Scientist: The target is RcsF, an Rcs stress response protein from Shewanella: MKVAFPVVSLSLLLLSGCSNYTFHSNLDKDEINNYFKPSQVTLYENRMPDAPYTALGMIEGTDCQIDENASPASVANARTDARRKAADKNANGIIMQKCAAIPEPAEGCFTRTLCIGQAIKVSGQ

The starting binder is a nanobody, numbered sequentially along its chain: QVQLQESGGGLVQPGGSLRLSCAASGDTDSIISMGWYRQAPGHQRELVAVKIGEIASKYTESVKGRFTISRDNARKMVYLQMNSLKPEDTAVYYCNAETFFSTYRSRETYNYWGQGTQVTVSS

Structure prediction before any mutation:
């Protein structure tokens, strides 16, 4: 038995195990879906889904500039918030109706943005 | 299909207050905005106030600071608190709901209207 092999071979066995260790590095599909739930929500702003879908209700993503000296609220942040809220409903898409900026101070915000749309579950995705 | 029912209109003296209510029924989960329009005799129907989603309110200039729109999404209600009423606020007030529907192939927006409630401001 070749003793000069054990440290390098142990590292290779732990990391690769030839083909075996690569299987341990694969994330479970459900774990990947949970980590990327908001990013898996497709925004349909200029197009419709390619497949049938179930409506899951209206959602509203928002952004609020709380601090007078912070960056203004952005539509990009409102879109991200909409994806998060849709993901919480187990949606995989949003048919976006409108986004808007509200430059007037109100309700503890110096500026606000919103995006409103329909959360959906597109079949086979 | 959405059905809207207004209430709370009436006769009031200048400087008085009224609170209009509108109840939505039917396909209420499709509603994206609710609001109030008014029509005086000989005039076109005009926007008074609208609540878009939960956080956005818009008012016609003549009512800013006097009227407040609010929405109770749990009860599918919209309210118009009208303070410091003036004779020029006299009109039939209509509740409106804008709905958003989508089909596999298209997007559709529909507007629904109540039958109106009379507001009269006179001494």
């Amino acid at each position: 038995m070749k003793v000069a092999f054990p440290v390098v071979s142990l590292s290779l066995l732990l990391l690769s195990g030839c083909s075996n260790y690569t299987f341990h590095s694969n994330l479970d599909k459900d774990e990947i879906n949970n980590y990327f739930k908001p990013s898996q929500v497709t925004l349909y702003e200029n197009r419709m889904p390619d497949a049938p879908y179930t409506a899951l209700g209206m959602i509203e993503g928002t952004d609020c500039q709380i601090d007078e000296n912070a960056s203004p609220a952005s539509v990009a942040n409102a879109r991200t918030d909409a994806r998060r809220k849709a993901a919480d409903k187990n949606a995989n898409g949003i048919i976006m109706q409108k986004c808007a900026a509200i430059p007037e101070p109100a309700e503890g915000c110096f500026t606000r943005t919103l995006c409103i749309g329909q959360a959906i579950k597109v079949s086979g995705q | 299909q959405v059905q809207l029912q207004e209430s709370g209109g009436g006769l009031v003296q200048p400087g008085g207050s009224l609170r209009l209510s509108c109840a939505a029924s039917g396909d209420t989960d499709s509603i994206i905005s609710m609001g109030w329009y008014r029509q005086a005799p000989g005039h076109q129907r005009e926007l008074v106030a609208v609540k878009i989603g939960e956080i956005a309110s818009k008012y016609t200039e003549s009512v800013k600071g006097r009227f407040t729109i609010s929405r109770d999404n749990a009860r599918k209600m919209v309210y118009l608190q009208m303070n410091s009423l003036k004779p020029e606020d006299t009109a039939v007030y209509y509740c409106n709901a804008e709905t958003f529907f989508s089909t596999y192939r298209s997007r559709e927006t529909y507007n629904y209207w109540g039958q109106g409630t009379q507001v009269t401001v006179s001494s």

Where does it sit?

Colleague: Mostly across the target's strands. Ile32 in CDR1 lies against target Met58, Gln97 and Ile116. In CDR2, Ile55 and Ala56 cover target Ile102 and Leu114. In CDR3, Phe100 rests on target Met58, Ile95, Gln97 and Gln118, while Arg107 hydrogen-bonds to the target backbone at Tyr44, Glu45, Arg47 and Met96. All the structures and effects on binding here come from computation, not experiment.

Scientist: Hypothetically, would Glu98→Thr in CDR3 make this nanobody worse or better at binding?

Colleague: Worse, by prediction. Glu98 only grazes target Gln97 and Lys98, yet with threonine the complex has no reliable modelled arrangement. The acid may complement the lysine's charge or support the loop, but such faint contacts can't settle that. The starting design remains the running best.

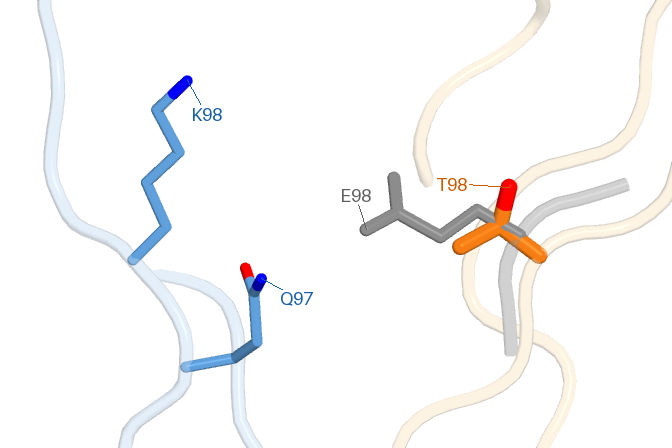
Glu98→Thr beside target Gln97 and Lys98, with the old side chain gray, the new one orange and target residues blue. The close-ups each come from a single predicted structure, whose polar contacts are dashed; the text counts only contacts that most of the models share.

Scientist: Rate Ile52→Leu + Ser102→Pro as positive, negative or null for affinity.

Colleague: Positive, the prediction says. In CDR2, Ile52 only brushed target Lys98, whereas leucine settles against target Leu114, a good hydrophobic partner. In CDR3, proline gives up serine's side-chain hydrogen bonds to target Tyr53 and Gln118. It keeps the backbone bond to Tyr53, lies against Ile95 and Gln118, and may stiffen the loop. Elsewhere, binder Thr109 gains contact with target Gln97, and binder Tyr104 leaves target Pro52. Neither mutation can be credited alone, and both enter the running best.

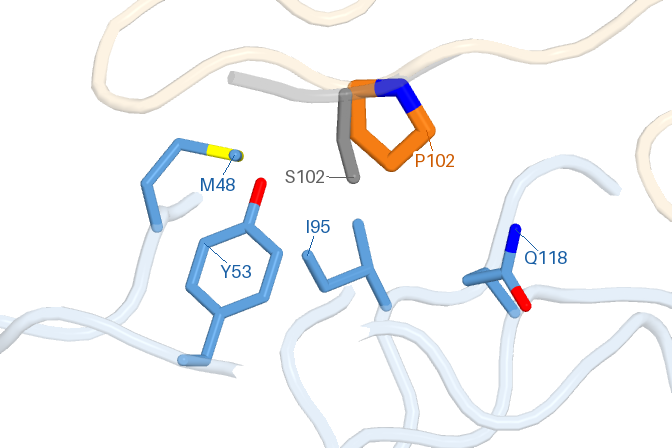
Ser102→Pro with target Met48, Tyr53, Ile95 and Gln118.

Scientist: Predict the direction in which Thr109→Ser, in CDR3, shifts affinity.

Colleague: Downward; affinity is expected to drop. Threonine rests against target Gln97, and serine, a methyl group smaller, hardly reaches it. Binder Arg107 also loses its bond to the backbone of target Arg47. A new salt bridge between binder Glu98 and target Lys98 apparently doesn't compensate. The methyl seems useful, and Thr109 stays.

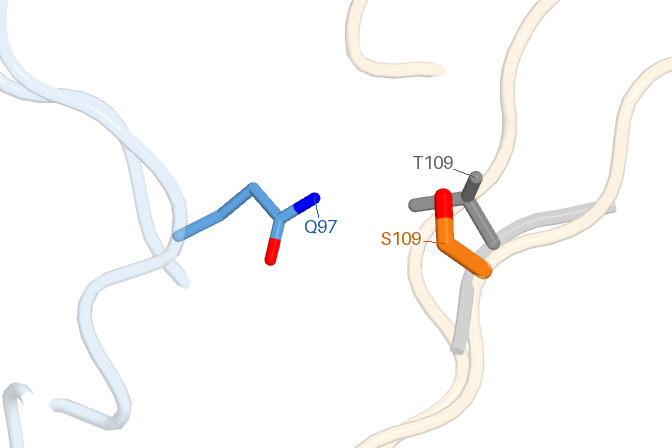
Thr109→Ser beside target Gln97.

Scientist: Should Ile31→Leu in CDR1 be avoided?

Colleague: Not necessarily; it's predicted to be about neutral. Ile31 has no lasting contact with the target, and leucine just skims target Met58, probably too lightly to matter. The running best keeps Ile31.

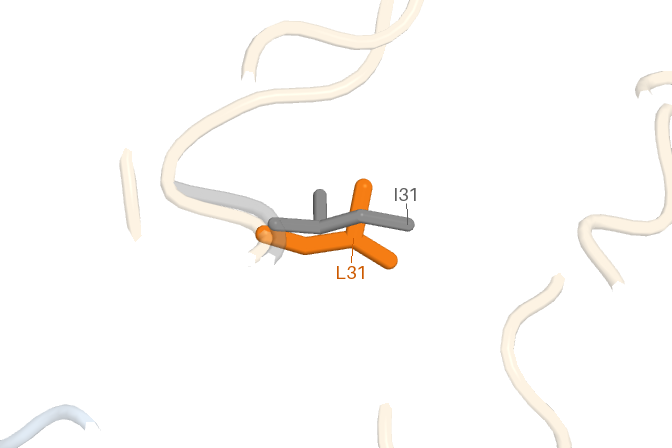
Ile31→Leu, with the old binder overlaid on the new pose and no target residue near enough to draw.

Scientist: Would Asp29→Trp + Phe100→Leu make binding worse or better?

Colleague: Far worse in the prediction, and the nanobody can no longer be placed with confidence. Asp29 in CDR1 only grazed target Met58, but Phe100 in CDR3 spread its ring over target Met58, Ile95 and Gln97. Leucine may be too small to cover that patch, or the bulky tryptophan may disturb CDR1. The variant can't separate those explanations, and both mutations are dropped.

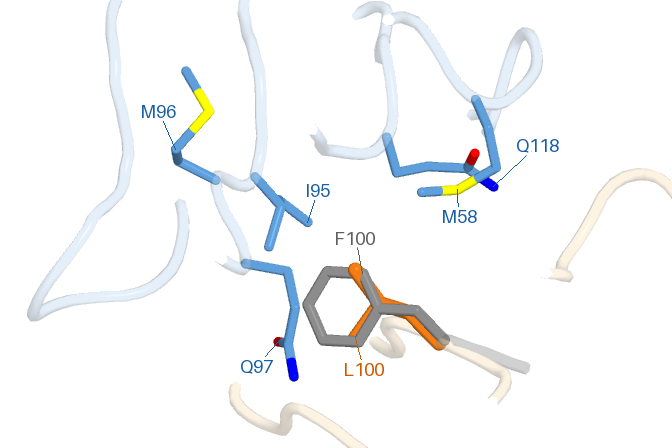
Phe100→Leu with target Met58, Ile95, Met96, Gln97 and Gln118.

Scientist: How does Asp29→Glu rate: positive, negative or null?

Colleague: Null, as modelled. Glutamate keeps the charge and adds a little length, but like aspartate it makes only glancing contact with target Met58. The extra reach finds no partner, and Asp29 stays.

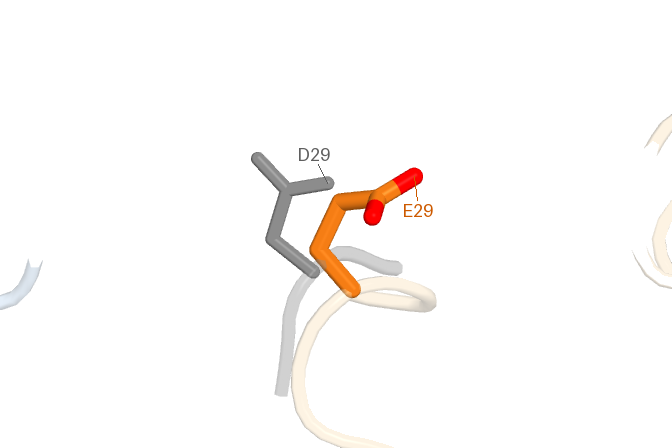
Asp29→Glu, with no target residue close enough to show.

Scientist: Which way does Ser106→Gly in CDR3 shift affinity?

Colleague: Downward, by prediction. Either residue only brushes target Met48, and binder Phe100 even gains contact with target Met96, so the contacts don't explain the loss. Glycine may loosen the loop right beside binder Arg107. The running best keeps serine.

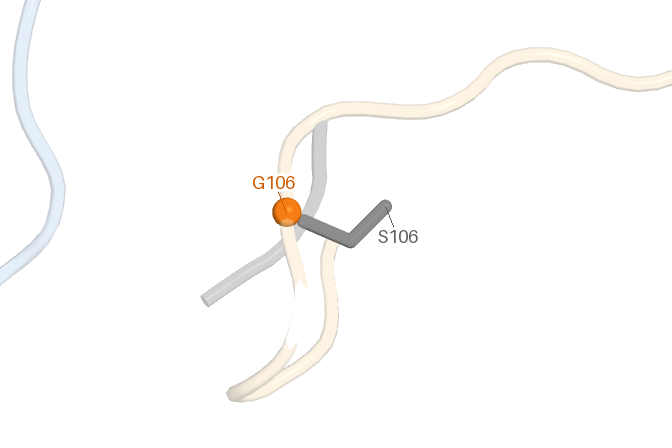
Ser106→Gly, with no target residue within drawing range.

Scientist: Should Asp29→Leu be avoided?

Colleague: Not necessarily; computed binding hardly moves. Leucine skims target Met58 just as aspartate does. Since an acid and a hydrophobic side chain do about equally well, charge seems unimportant at this edge of the site. The mutation isn't carried forward.

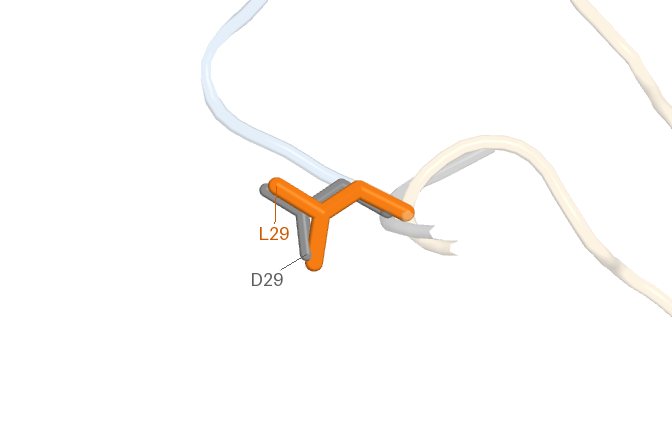
Asp29→Leu, with no target residue near enough to appear.

Scientist: Hypothetically, is the nanobody worse or better with Ser106→Tyr?

Colleague: Worse, according to the prediction. Despite its size, tyrosine has no more than serine's slight contact with target Met48. Binder Phe100 gains contact with target Gln118, but binder Thr109 comes away from Gln97. With glycine also unfavorable, I'd infer that position 106 affects the shape of CDR3. Serine stays.

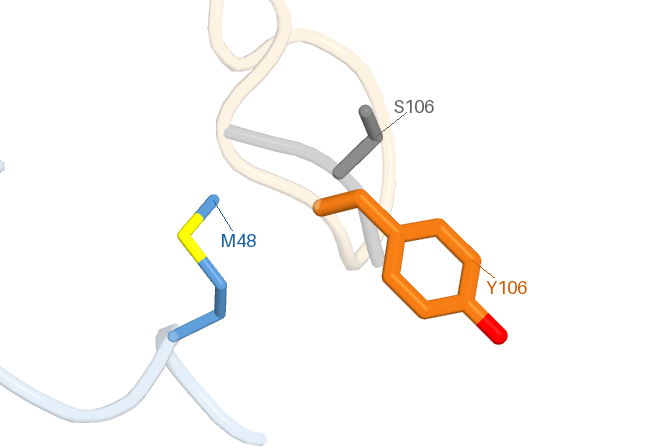
Ser106→Tyr near target Met48.

Scientist: Rate Glu54→Asp + Ser106→Gly for affinity.

Colleague: Negative, on the computed result. Glu54 in CDR2 makes a backbone hydrogen bond to target Glu60, but also puts a negative charge near that acid. Aspartate keeps both features. Gly106 still only grazes target Met48, while binder Arg107 loses contact with Met48 and binder Phe100 gains it with Met96. Glycine was already unfavorable alone, so aspartate needn't be the cause. Neither is kept.

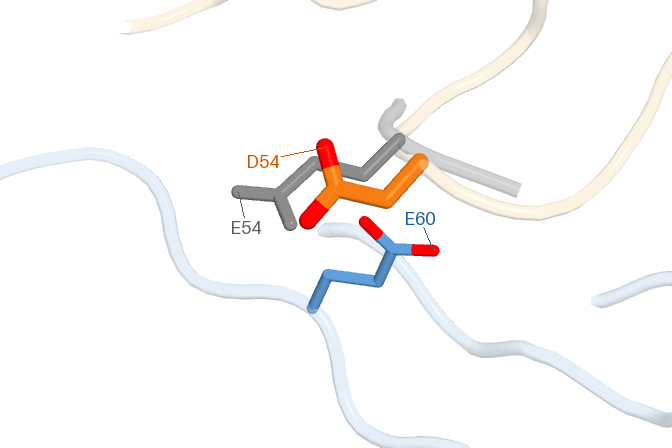
Glu54→Asp opposite target Glu60.

Scientist: Predict the direction for Glu54→Ser.

Colleague: Upward; affinity is expected to rise. Serine preserves the backbone bond to target Glu60 and replaces the like charge with a hydroxyl that hydrogen-bonds to the same residue. Trading repulsion for attraction plausibly explains the gain. Ser54 joins Leu52 and Pro102 in the running best.

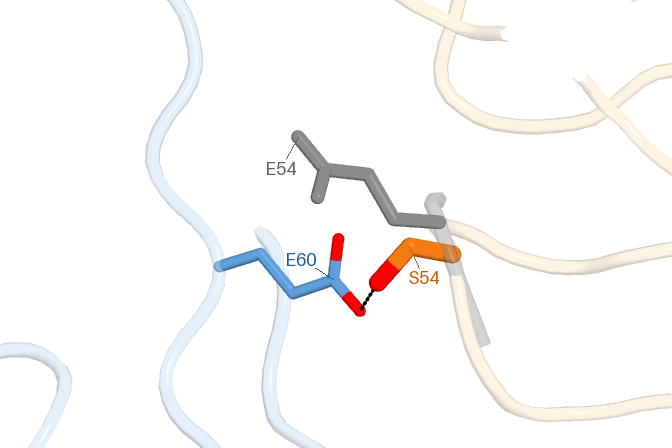
Glu54→Ser opposite target Glu60.

Scientist: Should Ile32→Leu in CDR1 be avoided?

Colleague: No, it boosts predicted binding. Both side chains nestle against target Met58, Gln97 and Ile116, and binder Arg107 loses its bond to the backbone of target Arg47, so the contacts alone don't account for the gain. Leucine branches farther from the backbone and may fit this largely hydrophobic patch more comfortably. The running best takes Leu32.

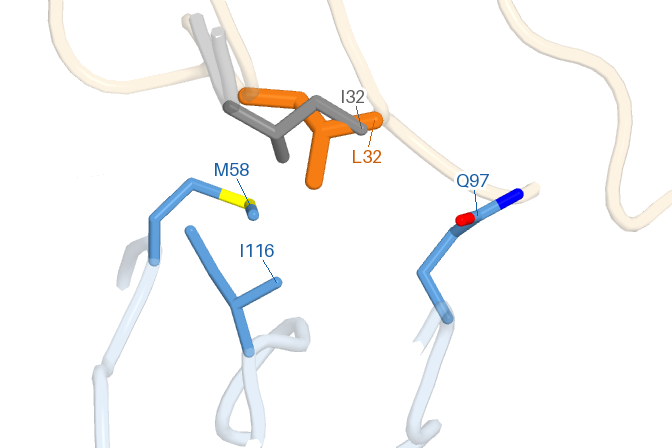
Ile32→Leu with target Met58, Gln97 and Ile116.

Scientist: Would Ser30→Tyr + Leu52→Val make it a worse or a better binder?

Colleague: Neither; the prediction is about the same. In CDR1, Ser30 only brushed target Met58, whereas tyrosine lies against target Ala55, Gly57 and Gln118. In CDR2, Leu52 by now rests on target Lys98, Leu114 and Ile116, which the shorter valine scarcely reaches. Binder Asp29 and Phe100 gain backbone hydrogen bonds to target Met58 and Gln118 respectively, and binder Pro102 trades contact with Gln118 for Met48. Gains and losses may cancel, though neither mutation is seen alone. The running best is unchanged.

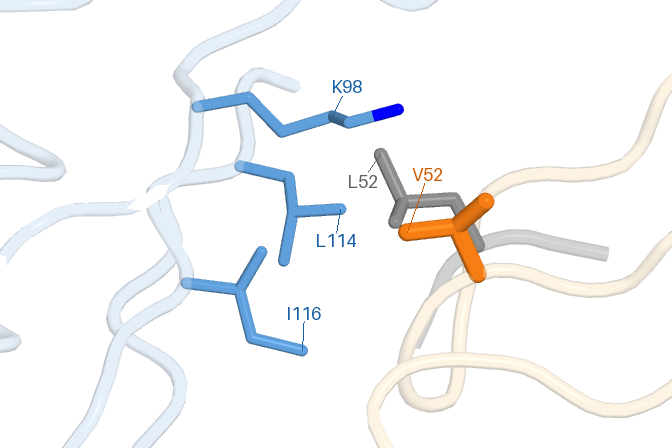
Leu52→Val with target Lys98, Leu114 and Ile116.

Scientist: Is Ser106→Thr positive, negative or null?

Colleague: Null, in the prediction. Threonine grazes target Met48 as serine does, and binder Phe100 picks up a backbone bond to target Gln118 without evident benefit. Given the glycine and tyrosine results, a small hydroxyl side chain seems to suit the loop here. Ser106 stays.

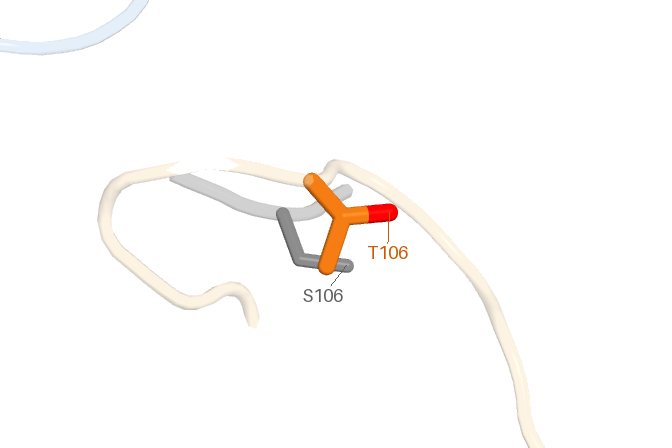
Ser106→Thr, with no target residue close enough to draw.

Scientist: In which direction does Ser54→Glu + Arg107→Gly shift affinity?

Colleague: Sharply downward, as predicted. Glutamate gives up serine's side-chain bond and puts a like charge back beside target Glu60. Glycine forfeits arginine's hydrogen bonds to the target backbone at Tyr44, Glu45 and Met96, and only skims Met48, which arginine lay against. Binder Thr109 also leaves target Gln97, while binder Pro102 gains contact with Tyr53. Reversing the serine gain presumably costs something, and losing the arginine probably adds to it, though its share isn't isolated. Both mutations are rejected.

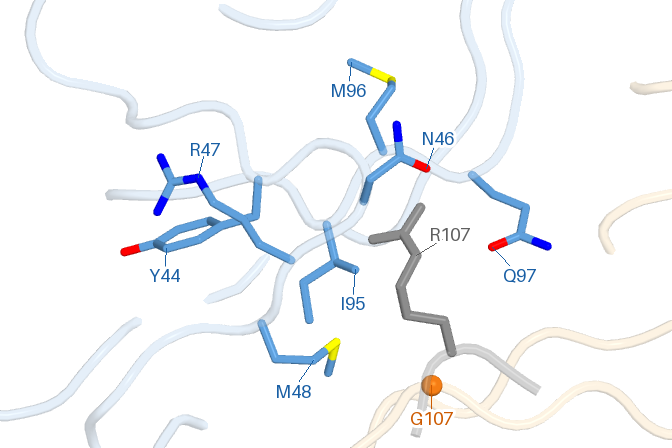
Arg107→Gly with target Tyr44, Asn46, Arg47, Met48, Ile95, Met96 and Gln97.

Scientist: Which design is best overall?

Colleague: The one carrying Ile32→Leu + Ile52→Leu + Glu54→Ser + Ser102→Pro. It's predicted to bind far better than the start, with moderate confidence in the modelled interface. Its sequence is: QVQLQESGGGLVQPGGSLRLSCAASGDTDSILSMGWYRQAPGHQRELVAVKLGSIASKYTESVKGRFTISRDNARKMVYLQMNSLKPEDTAVYYCNAETFFPTYRSRETYNYWGQGTQVTVSS

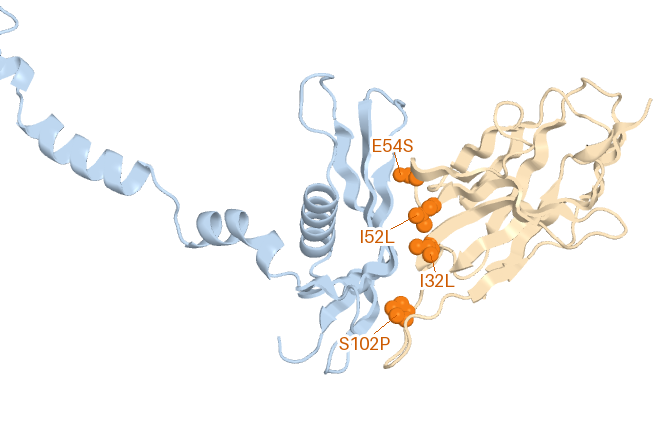
The whole final complex, with the target pale blue, the binder pale orange and side chains that differ from the start as orange spheres.

Scientist: So what does this target want from a binder?

Colleague: The predictions favor hydrophobic cover across its strands. That means binder Leu32 on target Met58 and Ile116, Leu52 and Ile55 around target Leu114, and Phe100 over target Met58, Ile95 and Gln97. Pro102 fits beside target Tyr53 and Ile95, although its benefit is only seen together with Leu52.

Among the polar positions, they favor a small, neutral hydrogen-bond donor at binder position 54, facing target Glu60. They also favor keeping Arg107 to reach the target backbone, Thr109 against target Gln97, Glu98 near target Lys98, and serine or threonine at 106. Binder positions 29 and 31 tolerate modest swaps without gain.

They argue against an acid facing Glu60, glycine or tyrosine at 106, threonine at 98 and serine at 109. Shrinking Phe100 or Arg107 also looks risky, though that evidence comes only from paired mutations.